The target is ferrous iron transporter FeoA-like domain-containing protein.

Target sequence, possibly a single domain: MIKTLDNLKQGENGVISAFKGKGEVRKHLMEMGLVRGSDIKVERVAPLGDPIEVKIKGYSLSLRKEDAKKIEIEIA

Starting nanobody, numbered sequentially along the chain: EVQLVESGGGLVQPGRSLTLSCAASGFDIGIYFMGWYRQAPGKQRELVAAIAEYFIGHADSVKGRFTISRDNAKNSIYLQMNSLRPEDTALYYCAARVSNLGQRYWGQGTQVTVSS

Predicted structure:
């Protein structure tokens, strides 16, 4: 099942399957380990769904909801 | 000419704080990916914290202790380092991507030593 990252609930995890957006945005995310095939876990979602805190490859990353919509996650 | 100049390193006792600064010249830092990396003797250089248009990130080993920030008026980024530990001892580098073609520039580094 595929969802965008902004639709995952706190405690959910999955595998990054795709990025929506321009290559420059993808390059910036890749510096933090956000690549296809990476495991990602939603650690915290702020009350309005923004920002979203995730854990990937030993990093904690805080994303805006608008940007999380650009990341597709495969759920088992 | 793009230049990144780190400052603020030093010798401090465990549990103390330091603020590192990275002053950029030759470009406006505004929207670009910038980060703090560190390298301890005999170890690979690792990303400690990063700031970009779409996100802020910290390595798990420093989460809650270190905070990256950006001040566009001073064309600088900072790393606030609290609750310093001996394992934080390293040469700290500032890095930036100043072009969409992915070219990365490095400063010369500032030494942080945490020892009793």
């Amino acid at each position: 099942m595929i969802k965008t990252l902004d639709n995952l609930k706190q405690g959910e995890n999955g595998v990054i399957s795709a990025f929506k957006g321009k290559g420059e945005v993808r390059k910036h995310l890749m510096e933090m380990g956000l690549v296809r095939g990476s495991d990602i876990k939603v650690e915290r979602v702020a009350p309005l769904g923004d920002p979203i805190e995730v854990k990937i490859k030993g990093y904690s990353l805080s994303l805006r909801k608008e940007d999380a919509k650009k990341i597709e996650i495969e759920i088992a | 000419e793009v230049q990144l100049v780190e400052s603020g390193g030093g010798l401090v006792q465990p549990g103390r704080s330091l603020t590192l600064s990275c002053a950029a010249s030759g470009f406006d830092i505004g929207i670009y990916f910038m980060g703090w990396y560190r390298q301890a003797p005999g170890k690979q250089r690792e990303l400690v914290a990063a700031i970009a248009e779409y996100f802020i990130g910290h390595a798990d080993s420093v989460k809650g202790r270190f905070t990256i920030s950006r001040d566009n008026a001073k064309n600088s980024i900072y790393l606030q380092m609290n609750s310093l530990r001996p394992e934080d001892t390293a040469l700290y580098y500032c890095a930036a991507r100043v072009s969409n073609l992915g070219q990365r520039y490095w400063g010369q580094g500032t030494q942080v030593t945490v020892s009793s």

All structures, and all effects of changes on binding, are computed rather than measured.

The first variant carries N100D in CDR3, where Asn100 makes a backbone hydrogen bond with target Lys27. It ranks about the same as the starting design, which remains the current lead. Asp100 keeps the bond, as expected for a backbone interaction, and its negative charge approaches that of target Glu24 at no evident cost.

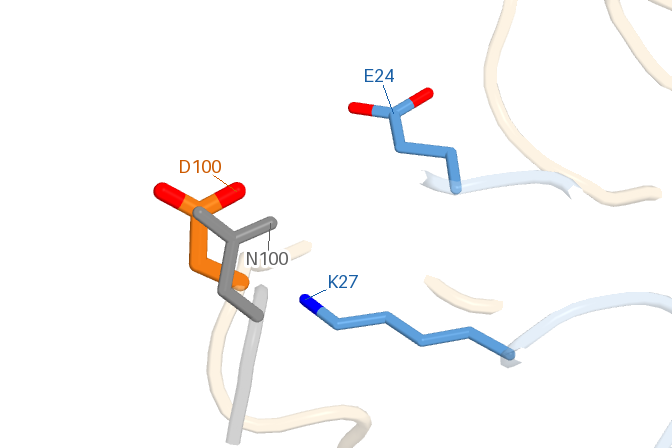
N100D beside target Glu24 and Lys27, with the old side chain in gray, the new one in orange and target residues in blue. These views use one predicted model apiece and draw its polar contacts as dashes; some don't hold up in repeat predictions, and the text doesn't count them.

H58Y+A59L alters CDR2, where His58 pairs its backbone with that of target Ser60 and Ala59 rests against target Tyr59. The variant is a better predicted binder and becomes the current lead. Both contacts persist, although binder Tyr54 loses touch with target Val25. Leucine may cover the target's aromatic ring more fully than alanine, but the two changes cannot be credited separately.

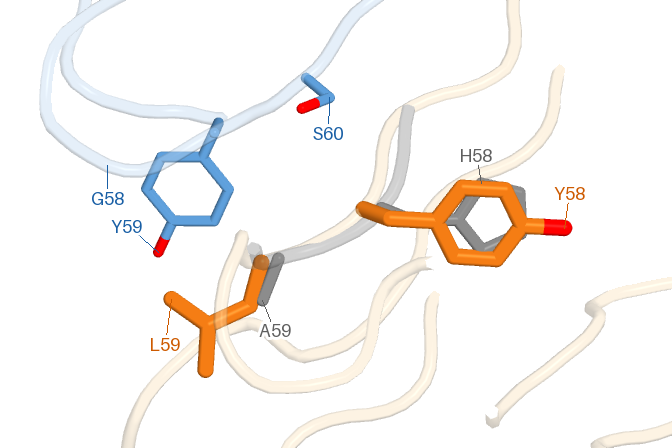
H58Y+A59L with target Gly58, Tyr59 and Ser60.

L59Y replaces the newly introduced leucine lying against target Tyr59. The change is computed to be unfavorable. The two tyrosines touch, but binder Asp60 loses its contact with target Tyr59, suggesting that the larger, stiffer side chain disturbs the local fit.

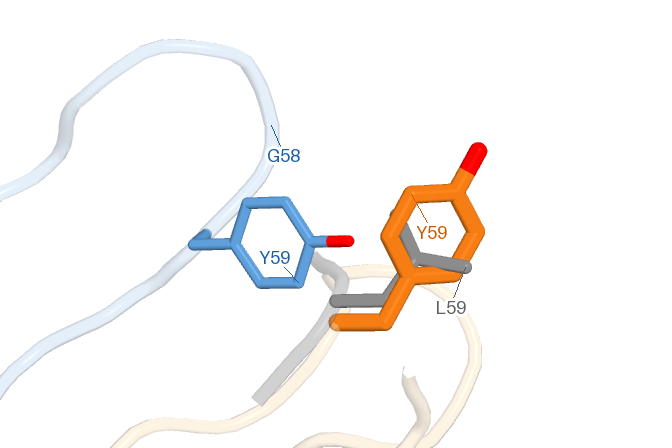
L59Y near target Gly58 and Tyr59.

L59D exchanges the same leucine, the partner of target Tyr59, for a short acidic residue. This variant ranks far worse, and the model cannot place it reliably on the target. A carboxylate probably loses the nonpolar contact and is costly to strip of water beside the ring.

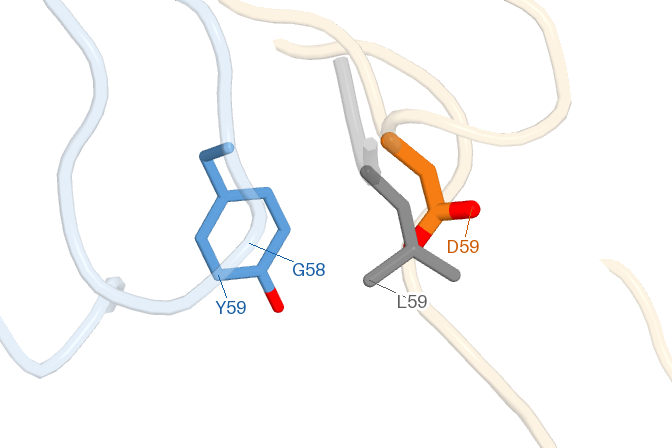
L59D near target Gly58 and Tyr59.

In G57E+Y58Q, the CDR2 residues replaced are Gly57, which grazes target Met32, Ser60 and Leu61, and Tyr58, whose backbone bonds with target Ser60. The result is a much poorer predicted binder, with no well-defined bound arrangement. An acid may be ill suited to the nonpolar surface of target Met32 and Leu61, although loss of the tyrosine could also contribute.

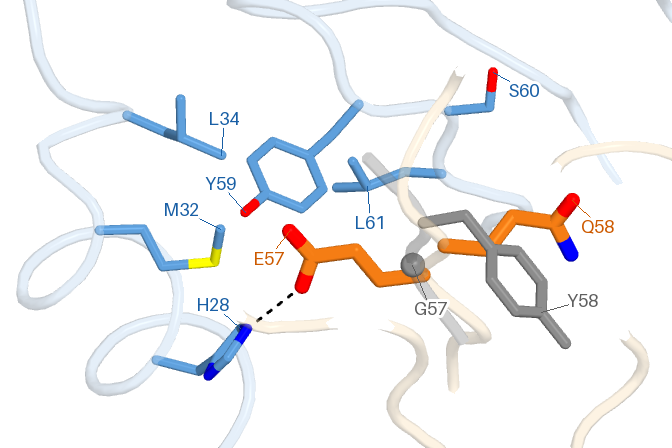
G57E+Y58Q with target residues including Met32, Tyr59, Ser60 and Leu61.

F55Q+R97Y involves two loops. In CDR2, Phe55 sits against target His28, Met32, Leu61 and Leu63, while in CDR3, Arg97 lies along target Glu31 and forms a salt bridge with it. The variant ranks worse. Gln55 now hydrogen-bonds to target Asp67, Tyr97 contacts and hydrogen-bonds to target Lys27, and binder Ser99 gains a bond to target Glu24. These polar interactions apparently do not repay the combined loss of hydrophobic contact and charge pairing.

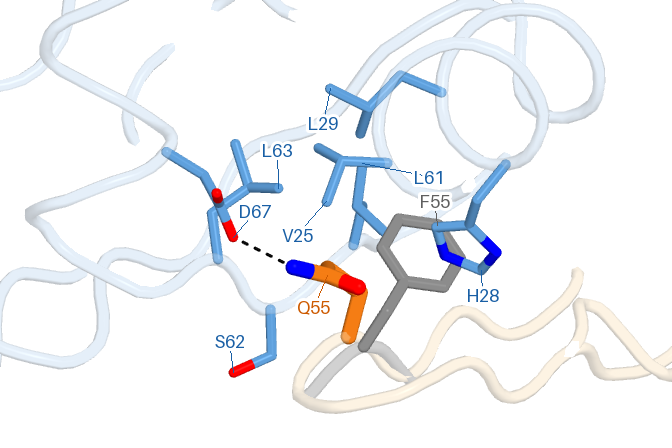
F55Q with target residues including His28, Leu61, Leu63 and Asp67.

A52R puts a long, charged side chain in place of CDR2 Ala52, which abuts target His28. By the model, this variant is less likely to bind. Arg52 still touches the histidine, so the contacts offer no clear explanation, though crowding is plausible.

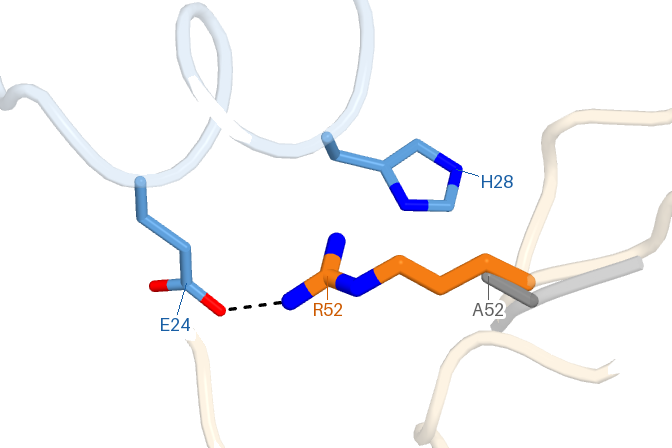
A52R with target Glu24 and His28.

Y58M+L59F+N100Q replaces Tyr58, the backbone partner of target Ser60, together with Leu59, which meets target Tyr59, and Asn100, now only marginally in contact with target Lys27. The combination is computed to be strongly unfavorable and yields no dependable complex. An aromatic residue at position 59 may fit poorly, as in L59Y, but its effect is not isolated here.

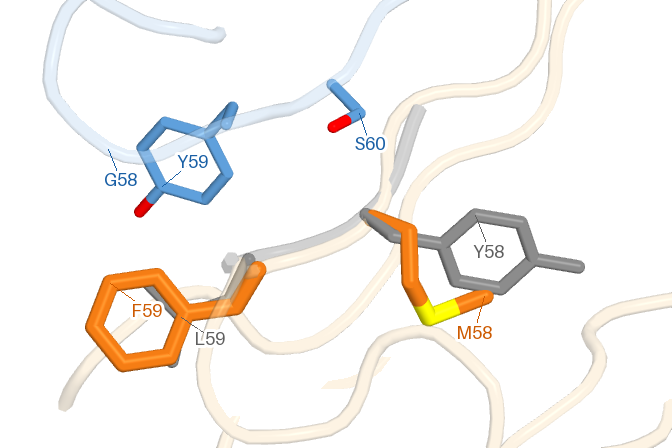
Y58M+L59F with target Gly58, Tyr59 and Ser60.

L59A+R97Y+N100D changes the leucine against target Tyr59, the arginine paired with target Glu31 and the asparagine near target Lys27. It ranks worse, and its position on the target is uncertain. Since N100D alone is neutral in the starting design, the smaller side chain at 59 and the removal of the salt bridge are the likelier causes.

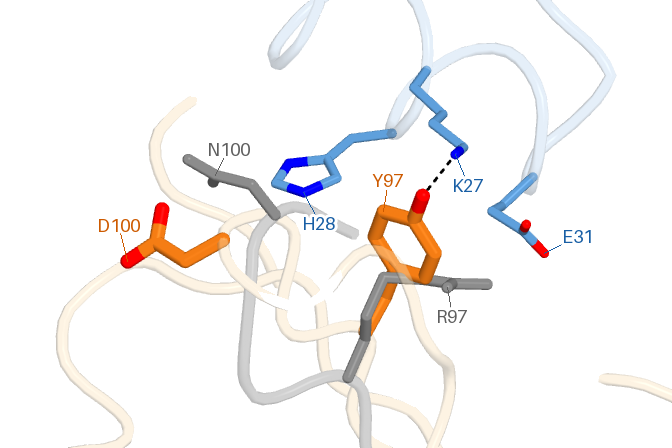
R97Y+N100D with target Lys27, His28 and Glu31.

G57A+L59R+R104Y alters Gly57, lightly touching target Met32, Ser60 and Leu61; Leu59, against target Tyr59; and CDR3 Arg104, another salt-bridge partner of target Glu31. The variant is a poorer predicted binder whose contacts cannot be assigned with confidence. A charge at position 59 may again be a liability, though any of the changes could be responsible.

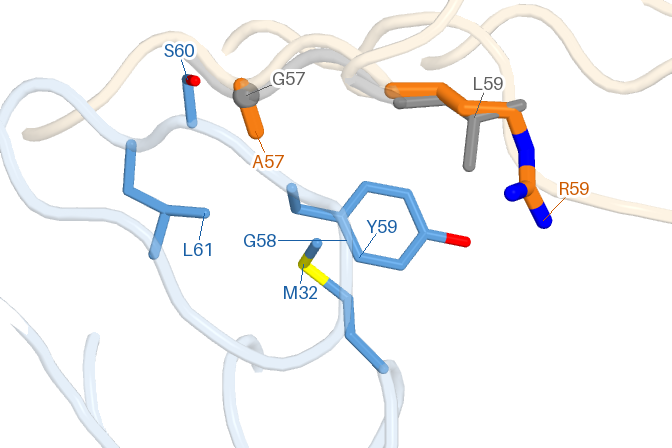
G57A+L59R with target Met32 and Gly58 through Leu61.

N100Y introduces an aromatic ring where Asn100 just reaches target Lys27. The change is computed to be neutral and is not retained. Tyr100 lies against target Glu24 and Lys27 and hydrogen-bonds to the glutamate. Such contacts may add little because these charged side chains already interact well with water.

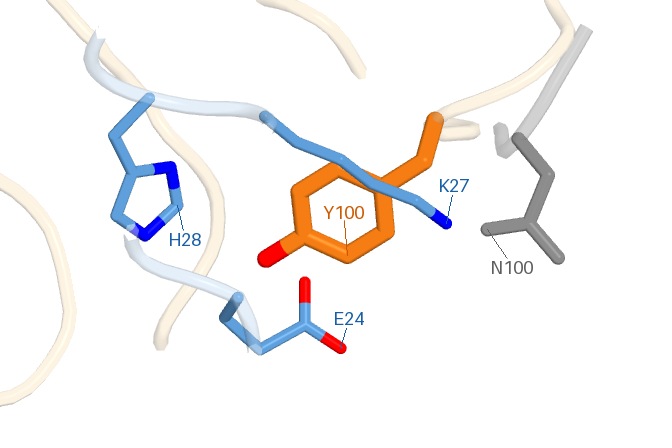
N100Y with target Glu24, Lys27 and His28.

Y32R changes CDR1 Tyr32, which has no consistent contact with the target. The variant ranks better and becomes the current lead, now H58Y+A59L+Y32R. Arg32 likewise finds no stable partner, but its neighbor Phe33 gains contact with target Met32. The benefit may be indirect, perhaps through the set of the loop, as the contacts of residue 32 itself do not explain it.

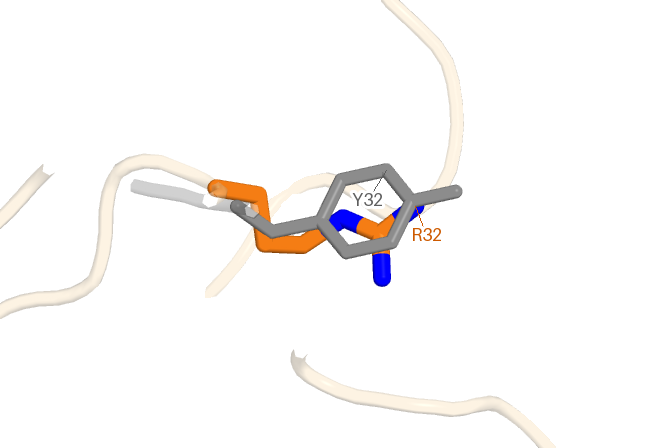
Y32R, with no target residue near enough to be drawn.

F33L+F55I+L59A reduces the size of three hydrophobic side chains. Phe33 contacts target His28, Glu31 and Met32; Phe55 contacts target His28, Leu29, Met32, Leu61 and Leu63; and Leu59 contacts target Tyr59. The model finds this variant far less likely to bind and settles on no clear orientation. Trimming all three probably removes too much nonpolar surface at once.

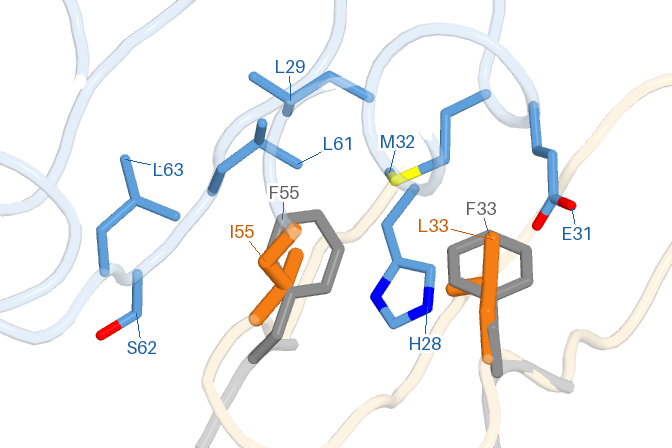
F33L+F55I with target residues including His28, Glu31, Met32 and Leu61.

G57Y+L59V+R97H replaces Gly57, at the fringe of target Ser60 and Leu61, along with Leu59 on target Tyr59 and Arg97 on target Glu31. It ranks far worse, without a trustworthy model of the complex. Histidine is shorter than arginine and mostly uncharged, so it is unlikely to preserve the salt bridge, and the CDR2 changes may also spoil the fit.

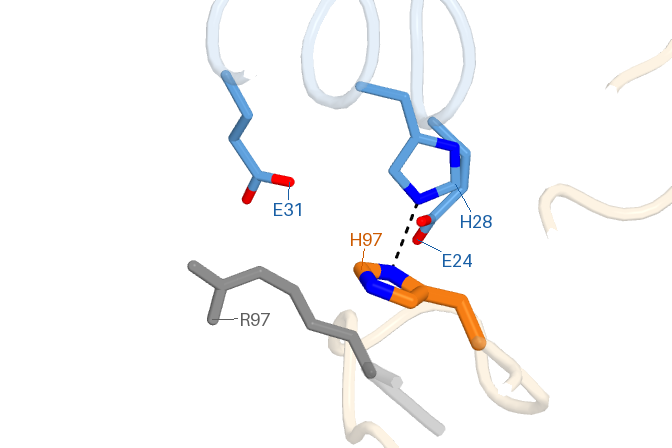
R97H with target Glu24, His28 and Glu31.

A52L places a branched hydrophobic residue where Ala52 meets target His28. The change is computed to be highly unfavorable, and the binding geometry is unresolved. With both leucine and arginine ranking below alanine, limited space seems a better explanation than charge.

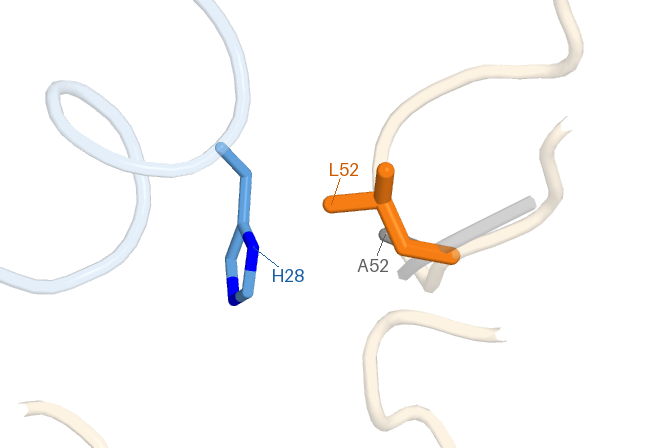
A52L beside target His28.

F55I alone substitutes the ring that spans target His28, Leu29, Met32, Leu61 and Leu63. This variant is a poorer predicted binder. Ile55 reaches only target Leu29 and Leu63, while binder Tyr54 gains contact with target Asp67. With the rest of the loop unchanged, isoleucine appears to leave part of the hydrophobic patch uncovered.

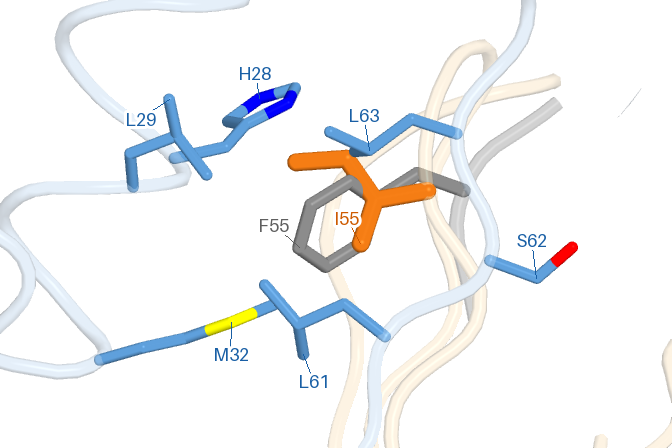
F55I with target residues including His28, Leu29, Met32, Leu61 and Leu63.

Y58N+L59I changes Tyr58, backbone-bonded to target Ser60, and Leu59, in contact with target Tyr59. The variant ranks much worse and has no reliable placement. Asparagine tends to disfavor extended strands and could weaken the backbone pairing, while isoleucine branches closer to the backbone than leucine and may meet the ring differently.

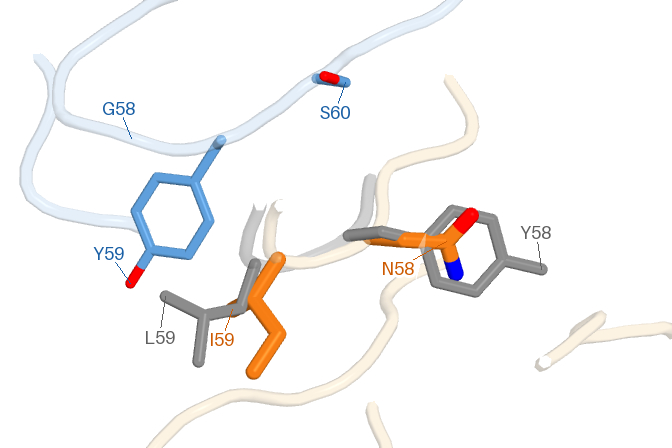
Y58N+L59I with target Gly58, Tyr59 and Ser60.

G57K adds a long, basic side chain where Gly57 skims target Ser60 and Leu61. By the model, binding is far less likely, and no convincing complex emerges. Lysine may lack room among the surrounding side chains of the current lead.

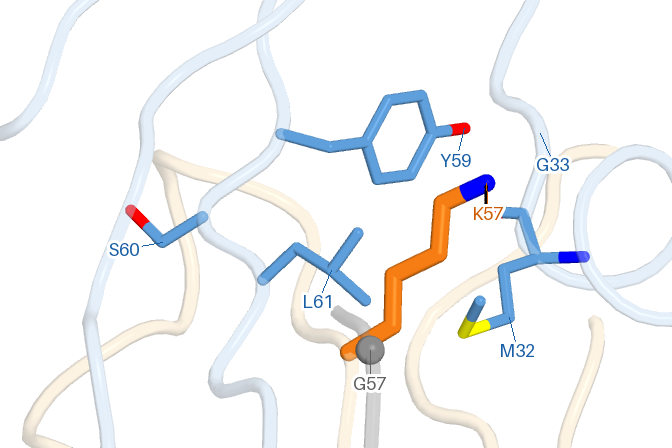
G57K with target Met32, Gly33, Tyr59, Ser60 and Leu61.

E53D+F55I+G57K combines changes within CDR2. Glu53 has no persistent target partner, Phe55 covers target His28, Leu29, Met32, Leu61 and Leu63, and Gly57 lies just within reach of target Ser60 and Leu61. The variant ranks far better and becomes the current lead.

Asp53 only brushes target His28, and Ile55 rests on target His28, Leu29 and Met32. Lys57 extends across target Met32, Tyr59 and Leu61 and hydrogen-bonds to the Met32 backbone. Binder Ile31 and Ala50 gain contacts with target His28 and Met32, respectively, as binder Phe33 and Leu47 lose theirs with the same two residues. The salt bridge from Arg104 to target Glu31 also disappears. Because F55I and G57K are each unfavorable alone, they probably complement one another: isoleucine frees space for lysine, whose hydrocarbon chain covers surface formerly reached by the ring. E53D is not tested separately and may also contribute.

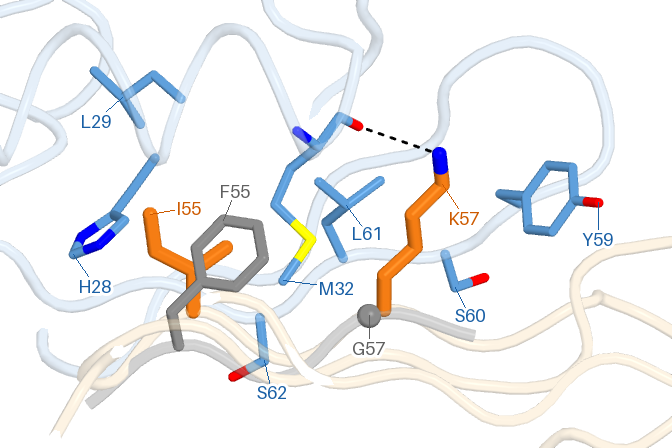
F55I+G57K with target residues including His28, Leu29, Met32, Tyr59 and Leu61.

The best design overall is Y32R+E53D+F55I+G57K+H58Y+A59L, a far better predicted binder than the starting nanobody, with a confidently modelled interface.

Final sequence: EVQLVESGGGLVQPGRSLTLSCAASGFDIGIRFMGWYRQAPGKQRELVAAIADYIIKYLDSVKGRFTISRDNAKNSIYLQMNSLRPEDTALYYCAARVSNLGQRYWGQGTQVTVSS

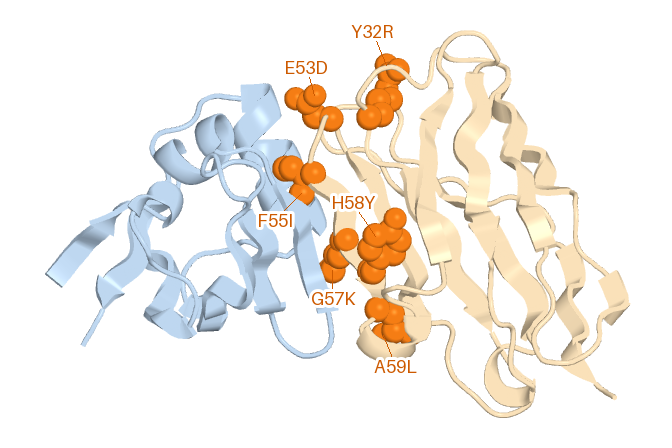
The whole final complex, with the target in pale blue, the binder in pale orange and side chains that differ from the start as orange spheres.

Against this target, the predictions favor an interface carried mainly by CDR2. The backbones of binder Ile56 and Tyr58 pair with the target strand at Ser62 and Ser60, while nonpolar groups cover target His28, Leu29, Met32, Tyr59 and Leu61. The preferred binder residues are a small alanine at 52, tyrosine with leucine at 58 and 59, and isoleucine at 55 together with lysine at 57, accompanied by Asp53. In CDR1, Phe33 adds contact with target Glu31 and Met32, and Arg32 seems to help indirectly. Complementary charges surround this core, with binder Asp60, Lys63 and Arg97 meeting target Lys55, Glu53 and Glu31, respectively. Position 100 tolerates aspartate or tyrosine, and the best design does without the Arg104 salt bridge.

The predictions disfavor bulk at binder position 52, charged or aromatic residues at 59, and combinations that remove Arg97 or Tyr58. They also disfavor shrinking residue 55 or enlarging residue 57 without the matching change, so these two positions, which share one target surface, are best designed together.